How does a small protein grip a surface crowded with charge? The site on this target, a DUF2784 domain-containing protein, mixes arginines and carboxylates with a few nonpolar side chains, spread across helices and loops. Water already serves the charged groups well, so a binder must repay any water it displaces.

The target sequence: MTLLRRNMATLVYVLHVAVLAYGALGWMMPMPGPAIHLVFLLAVRYHWHVTGGCVLTEWEKQYLGMPPESDRHFTRDLLRRMGFRHIDDEGAYKVLTAGLGAFAAMDTVFIAGALFGAFN

The starting design, a 69-residue minibinder: QEEFSYYELQDAYYDFAYFGDALDPDGEADLDEFQAAFIAYVRARANGEDTSAYSRQLVAIYRRRRRRR

The predicted pose of the binder on its target:
Amino acid sequence: MTLLRRNMATLVYVLHVAVLAYGALGWMMPMPGPAIHLVFLLAVRYHWHVTGGCVLTEWEKQYLGMPPESDRHFTRDLLRRMGFRHIDDEGAYKVLTAGLGAFAAMDTVFIAGALFGAFN
Amino acid sequence: QEEFSYYELQDAYYDFAYFGDALDPDGEADLDEFQAAFIAYVRARANGEDTSAYSRQLVAIYRRRRRRR
């Protein structure tokens, strides 16, 4: 495996971690951050709907030379490394979906609060 | 029995790929061998075929690498 392929895979991995971190934490930013973050969460949901998967996972697999049959699921595998050893693809999907809903709800609360303050 | 789960073998592959010494020719040879066997393992698993032989091969490569230094 070439050094270039390793470096590209590492970049994709870091980017994937950064995307997850922003998804989990972006609702905590001051306005207009929650509005931008809500748009981001909707874009991620749309991406999953259209492609049926995650492009970052597929790029990582390509750079590491893994076959398309590989059962790589970035969030599932991360959760398993964190100690959730029995989680499968469905479990990871449920965690992602619940998190998306929870963080979108937090975004909505902060946006509504800002709008309420603007009307008063 | 000294058979690793799929997730343990996948983690081993990523540890080889991300944290291996790219300047160590023996380490790179081990990675290439592990990669070929892991691809075969993944394809066998996807087809519902027996993976035991591939799993044992992967464990042997992993242990051989750890014994180096």
């Amino acid at each position: 495996m070439t050094l270039l392929r390793r470096n590209m895979a590492t970049l994709v991995y870091v980017l994937h971690v950064a995307v997850l971190a922003y998804g989990a934490l972006g609702w905590m930013m001051p306005m207009p951050g929650p509005a931008i973050h809500l748009v981001f969460l909707l874009a991620v949901r749309y991406h999953w709907h259209v492609t049926g998967g995650c492009v970052l996972t597929e790029w990582e697999k390509q750079y590491l030379g893994m076959p398309p049959e590989s059962d790589r699921h970035f969030t599932r595998d991360l959760l398993r490394r964190m100690g959730f050893r029995h989680i499968d693809d469905e479990g990871a999907y449920k965690v992602l979906t619940a998190g998306l809903g929870a963080f979108a709800a937090m975004d909505t609360v902060f946006i509504a609060g800002a709008l309420f303050g603007a009307f008063n | 029995q000294e058979e690793f789960s799929y997730y343990e073998l996948q983690d081993a592959y990523y540890d080889f790929a991300y944290f291996g010494d790219a300047l160590d020719p023996d380490g790179e040879a081990d990675l290439d061998e592990f990669q070929a066997a892991f691809i075969a393992y993944v394809r066998a698993r996807a087809n519902g075929e027996d993976t035991s032989a591939y799993s044992r091969q992967l464990v042997a490569i992993y242990r051989r690498r750890r014994r180096r230094r």

All structures and binding outcomes here are computed, and none has been measured. Each design is made by editing the incumbent, the best design so far.

## Positions 21 and 42

Does serine in place of Asp21, with lysine in place of Val42, weaken modelled binding? Yes, it is predicted to. The edits remove a negative charge from helix 1 and add a positive one to helix 2. Neither this design nor the start docks reliably, so contacts cannot explain the loss.

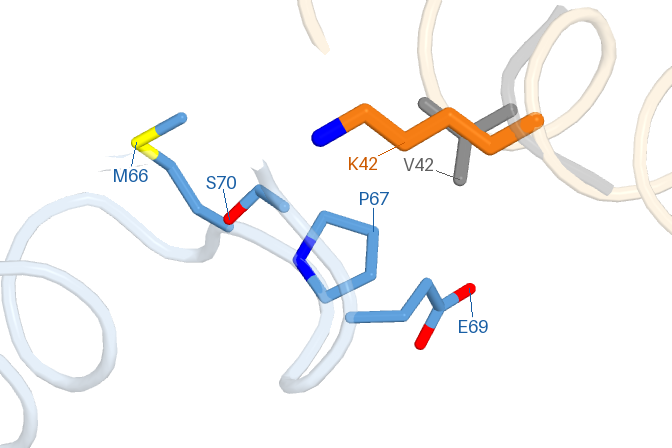
Lysine in place of Val42 near target Met66, Pro67, Glu69 and Ser70, with the old binder laid onto the new pose (old side chain gray, new orange, target blue). Here and below, any dashes link polar atoms that lie close in one sampled model; the discussion ignores those that don't recur across predictions.

## Position 6

Would one expect serine in place of Tyr6 to lower the predicted affinity? No, comparable binding is predicted, and the start remains the incumbent. This helix 1 position keeps a hydroxyl and sheds a ring, but the binder's placement stays uncertain.

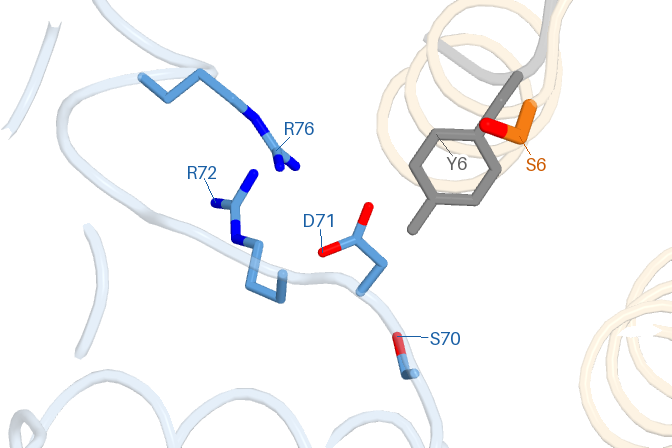
Serine in place of Tyr6, with target Ser70, Asp71, Arg72 and Arg76.

## Positions 14 and 28

Can asparagine in place of Tyr14, with isoleucine in place of Glu28, be regarded as beneficial? No, the pair is predicted to be detrimental. Asparagine is a poor helix former and might unsettle helix 1, but without a trustworthy complex that is conjecture.

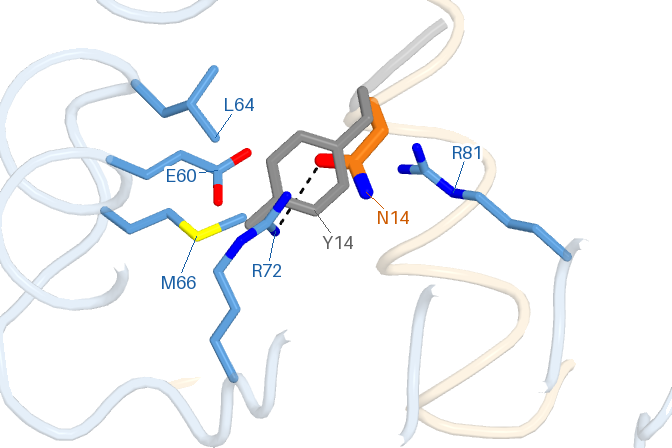
Asparagine in place of Tyr14, with target Glu60, Leu64, Met66, Arg72 and Arg81.

## Position 45

Would you expect asparagine in place of Arg45 to loosen the binder's hold? No, the predicted hold is about the same, and the edit is dropped. Removing this charge from helix 2 still leaves the binding geometry unresolved.

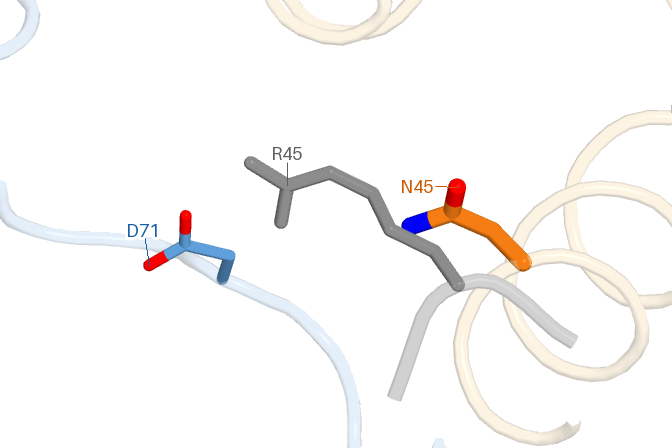
Asparagine in place of Arg45, with target Asp71.

## Positions 17 and 42

Does valine in place of Ala17, with methionine in place of Val42, enhance the computed affinity, reduce it or prove neutral? The pair is predicted to be neutral. Extra nonpolar bulk on helices 1 and 2 yields no dependable docking, and we keep the starting design.

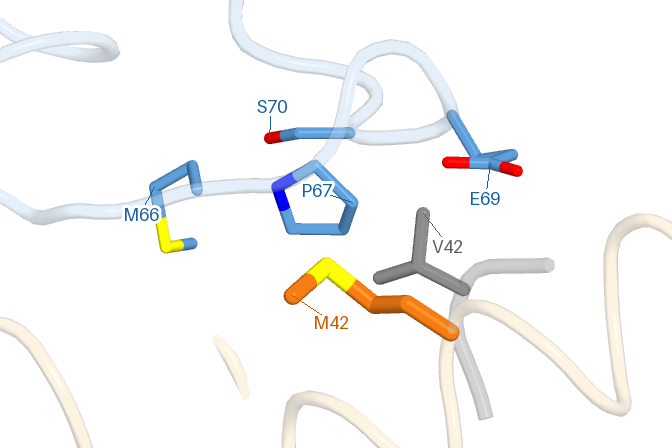
Methionine in place of Val42, with target Met66, Pro67, Glu69 and Ser70.

## Positions 14 and 31

Does leucine in place of Tyr14, with phenylalanine in place of Leu31, push the predicted affinity up or down? Up, and this design becomes the incumbent.

We now have a credible complex to read. On helix 2, the binder's Phe31 rests against target Met1, a favorable pairing of aromatic ring and thioether. On helix 1, Leu14 only grazes target Glu60, Leu64, Met66, Arg72 and Arg81. The ring may supply an anchor, or the smaller leucine may relieve crowding; this design cannot separate the two.

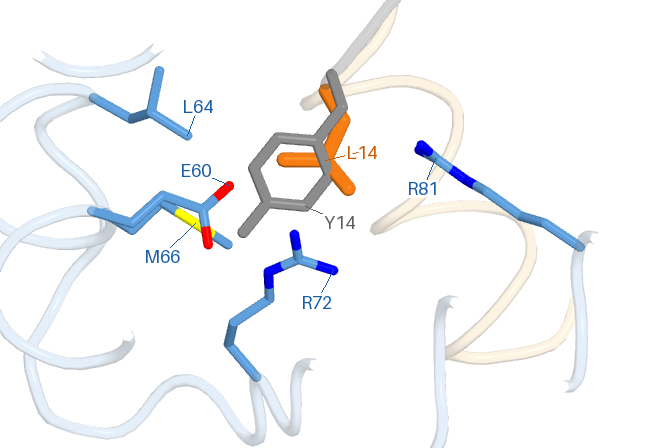
Leucine in place of Tyr14, with target Glu60, Leu64, Met66, Arg72 and Arg81.

## Positions 6, 39, 46 and 55

Take glutamate in place of Tyr6, threonine in place of Ile39, arginine in place of Ala46 and asparagine in place of Ser55: do they weaken modelled binding? No, they are predicted to strengthen it, and all four carry forward.

Where Ala46 simply touched target Glu69, Arg46 adds a salt bridge, although the binder's Arg43 loses its own bridge to that residue. The binder's Gln35 gains a hydrogen bond to the backbone of target Leu64. These gains may outweigh the losses: Glu6 gives up tyrosine's contacts with target Asp71, Thr39 only brushes target Pro67, and Gln10 leaves target Met66. Asn55, on helix 3, makes no lasting contact.

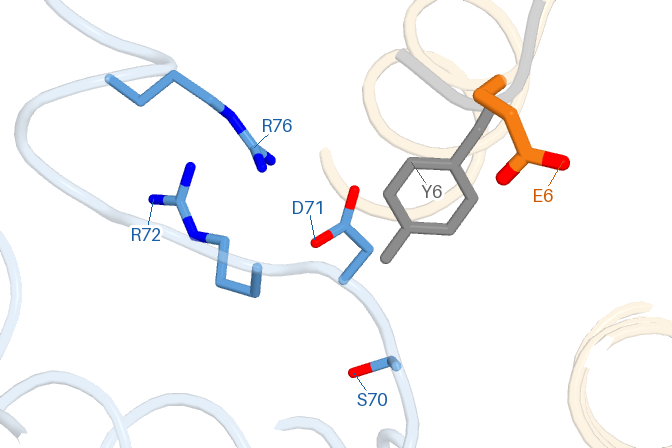
Glutamate in place of Tyr6, with target Ser70, Asp71, Arg72 and Arg76.

## Positions 13 and 14

Is a design with tryptophan in place of Tyr13 and tyrosine in place of Leu14 expected to bind less well than the incumbent? Yes, it is predicted to bind far less well. In the incumbent, the binder's Tyr13 lies against target Leu64 and Met66 and hydrogen-bonds to the backbone from Leu64 through Met66. With both side chains enlarged and that hydroxyl gone, no reliable docking survives, which suggests that room here is limited.

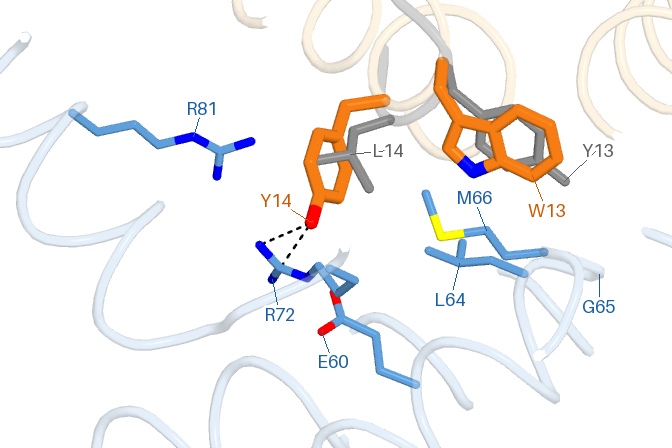
Tryptophan in place of Tyr13 and tyrosine in place of Leu14, with target Glu60, Leu64, Gly65, Met66, Arg72 and Arg81.

## Positions 10, 31, 38 and 42

Is it beneficial to combine glutamate in place of Gln10, tyrosine in place of Phe31, threonine in place of Phe38 and threonine in place of Val42? No, the computed effect is detrimental.

Glu10 forms salt bridges with target Arg72 and Arg76, but also approaches the like charge of target Asp77. Tyr31 keeps the contact with target Met1 and bonds to the Leu64 backbone, which the binder's Gln35 releases. Thr38 loses target Met66, and Thr42 loses target Ser70. Thinner nonpolar packing along helix 2 plausibly costs more than the new bridges return.

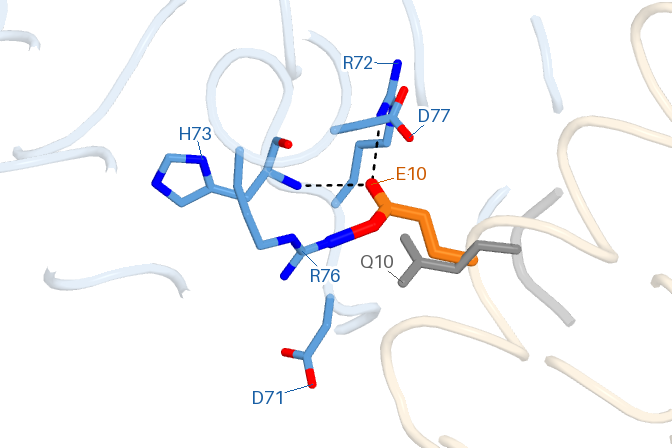
Glutamate in place of Gln10, with target Asp71, Arg72, His73, Arg76 and Asp77.

## Position 31

Would you expect glycine in place of Phe31 to loosen the hold? Yes, the modelled hold loosens greatly. Glycine has no side chain to lay against target Met1, and a new hydrogen bond from the binder's Asp32 to that residue's backbone does not compensate. The ring appears to be an anchor, though glycine's flexibility may also destabilize helix 2.

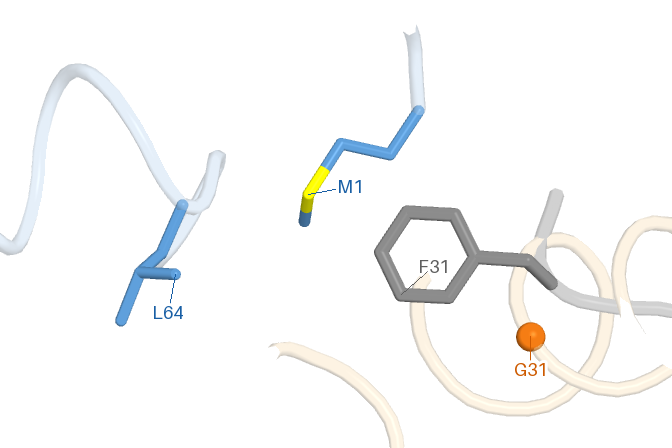
Glycine in place of Phe31, with target Met1 and Leu64.

## Positions 17 and 46

How would you categorize the effect on computed affinity of threonine in place of Ala17, with lysine in place of Arg46? It is predicted to be neutral, so the incumbent stays. Position 17 trades a backbone hydrogen bond to target Arg6 for packing against target Leu64. Lys46 keeps the positive charge but loses hold of target Glu69. Either that salt bridge is worth little or the new packing offsets its loss.

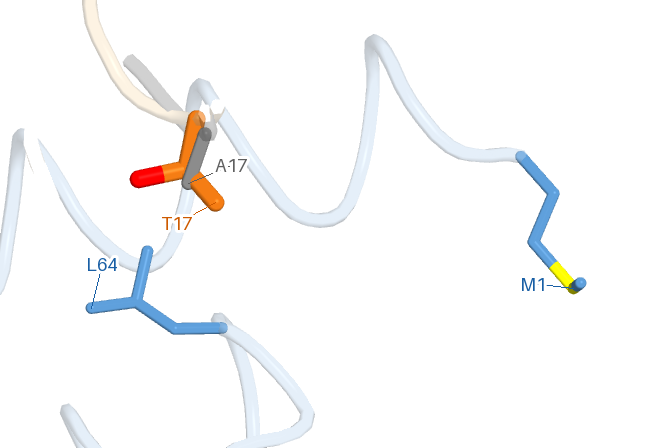
Threonine in place of Ala17, with target Met1 and Leu64.

## Positions 13 and 18

Which way does the modelled affinity move with isoleucine in place of Tyr13 and phenylalanine in place of Tyr18? Down, according to the prediction. Much of the packing survives: Ile13 still meets target Leu64 and Met66, and Phe18 still meets target Ala9, Thr10 and Tyr13. The hydrogen bonds from both positions vanish, including those to the target's loop backbone and Glu60. The tyrosine hydroxyls therefore seem useful, though we cannot apportion the loss between them.

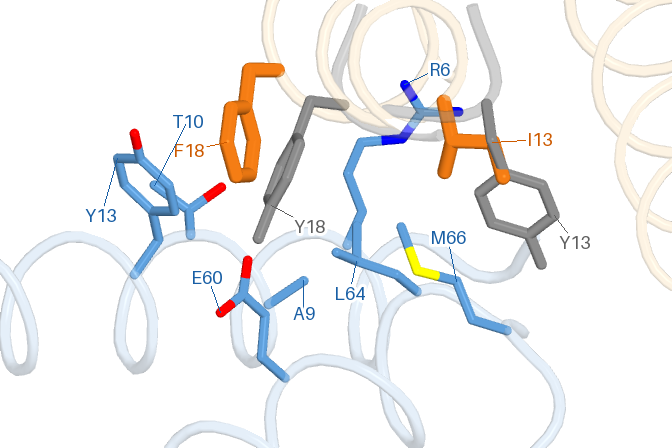
Phenylalanine in place of Tyr18 and isoleucine in place of Tyr13, with target Arg6, Ala9, Thr10, Tyr13, Glu60, Leu64 and Met66.

## Positions 10 and 22

Is threonine in place of Gln10, with leucine in place of Ala22, expected to weaken binding? No, predicted binding strengthens, giving a new incumbent. The binder's Thr10 preserves glutamine's hydrogen bond to the backbone of target Asp71. In the binder's loop, Leu22 settles against target Met1 and Arg6, which alanine scarcely reached, and neighboring Leu23 now meets target Leu3. This added packing is a plausible source of the gain, though neither edit is tested alone.

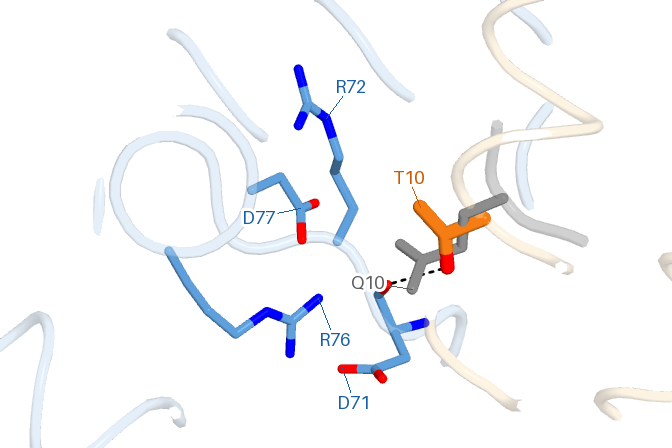
Threonine in place of Gln10, with target Asp71, Arg72, Arg76 and Asp77.

## Positions 7 and 23

Should we expect a lower computed affinity with asparagine in place of Tyr7 and phenylalanine in place of Leu23? Yes, affinity is predicted to fall. Tyrosine's broad face lies against target Arg80 and Arg85, whereas asparagine reaches only Arg80, albeit with a hydrogen bond. Phe23 loses target Leu3. Binder residues 17, 18 and 20 also lose backbone hydrogen bonds to target Arg6, and a new salt bridge to it from Asp21 apparently falls short of replacing what is lost.

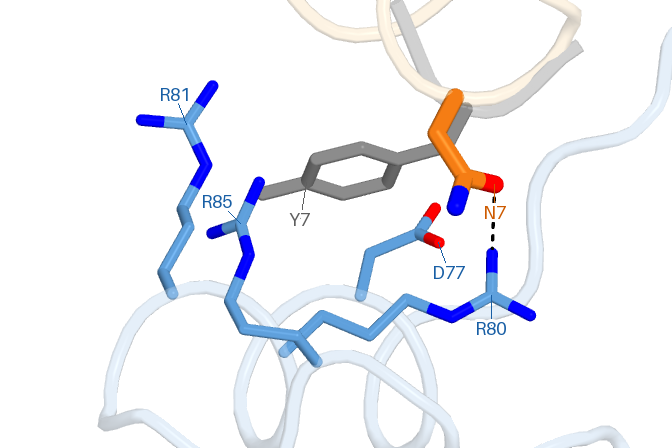
Asparagine in place of Tyr7, with target Asp77, Arg80, Arg81 and Arg85.

## Position 65

Can tryptophan in place of Arg65 be regarded as helpful for engaging the target? Yes, it is predicted to help, and it joins the incumbent. Direct contacts do not explain why, since neither side chain on helix 3 steadily touches the target. Elsewhere, the binder's Glu6 gains packing with target Asp71, and Tyr7 with target Arg76 and Asp88, while some contacts with target Met1 and Arg6 lapse. The binder may be seated a little differently.

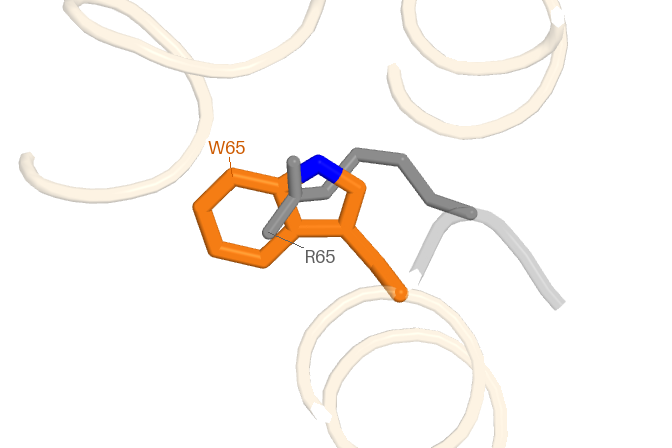
Tryptophan in place of Arg65, with no target residue close enough to draw.

## Positions 15 and 39

Would you expect a looser hold with glutamine in place of Asp15 and phenylalanine in place of Thr39? Yes, the computed hold loosens. Phe39 meets target Pro67 as threonine does, so its bulk finds no new partner. Asp15 only skims target Arg81, but its charge may help position helix 1. Consistent with that, the binder's Asp11 loses a backbone hydrogen bond to Arg81, and Tyr7 shifts from target Arg76 and Asp88 to Asp77.

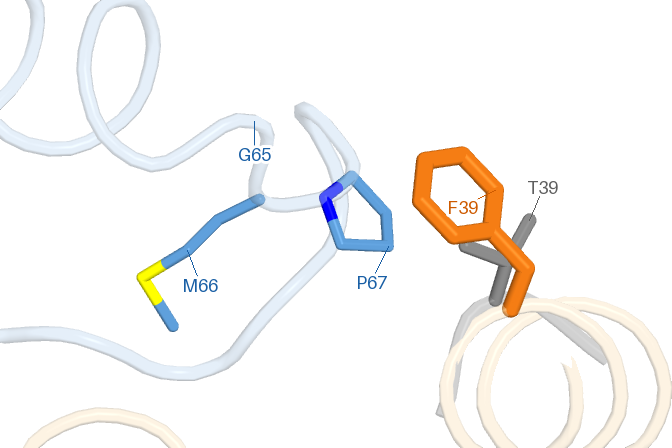
Phenylalanine in place of Thr39, with target Gly65, Met66 and Pro67.

## Position 38

Is glutamate in place of Phe38 expected to enhance affinity, reduce it or leave it alone? It sharply reduces predicted affinity. The ring covers target Met66, Pro67 and Ser70. Glutamate keeps Pro67 and hydrogen-bonds to Ser70 but abandons Met66, and helix 1 loses packing with target Asp71, Arg72 and Asp88. A carboxylate is probably costly to strip of water against this largely nonpolar patch.

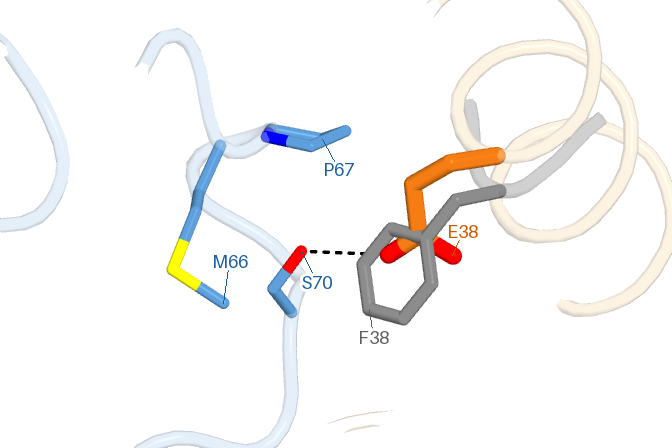
Glutamate in place of Phe38, with target Met66, Pro67 and Ser70.

## What the target asks of a binder

The best design is the incumbent that acquired Trp65. It has a confidently modelled interface and is predicted to bind far better than the start.

Its sequence: QEEFSEYELTDAYLDFAYFGDLLDPDGEADFDEFQAAFTAYVRARRNGEDTSAYNRQLVAIYRRWRRRR

It carries forward Glu6, Thr10, Leu14, Leu22, Phe31, Thr39, Arg46, Asn55 and Trp65.

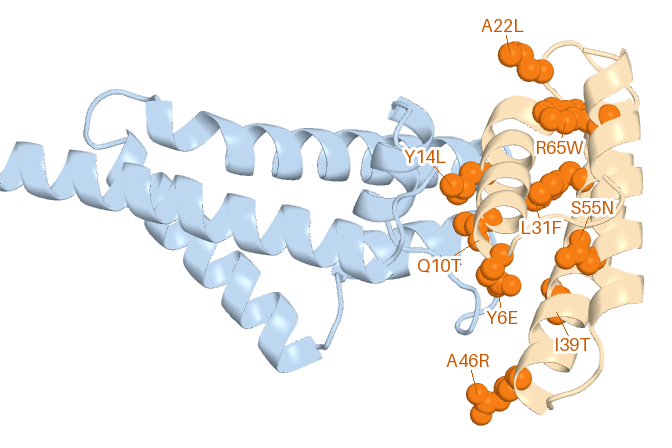
The whole final complex, with the target pale blue, the binder pale orange and side chains that differ from the start as orange spheres.

So what do the predictions favor? On binder helix 2, they favor aromatic rings against the target's methionines: Phe31 on Met1, and Phe38 on Met66 and neighboring Pro67. Single edits support both. The binder's Thr39, Val42 and Arg46 extend the packing along that target loop, while Gln35 and Arg45 bond to its backbone.

On helix 1, where the evidence comes from combined edits, they favor side chains that offer both packing and polarity. The binder's Tyr13 bonds to the backbone of target Leu64 and Gly65, Tyr18 reaches target Glu60, and Tyr7 lies against target arginines. The binder's Asp11 and Asp21 pair with target Arg81 and Arg6, respectively. Leucine appears to suit position 14, as well as loop position 22.

The predictions disfavor stripping the side chain from position 31, putting a carboxylate at 38, enlarging 13 and 14 together, or removing the hydroxyls at 13 and 18 together. They also give little reason to pursue new salt bridges at the expense of existing packing, even on a site this charged.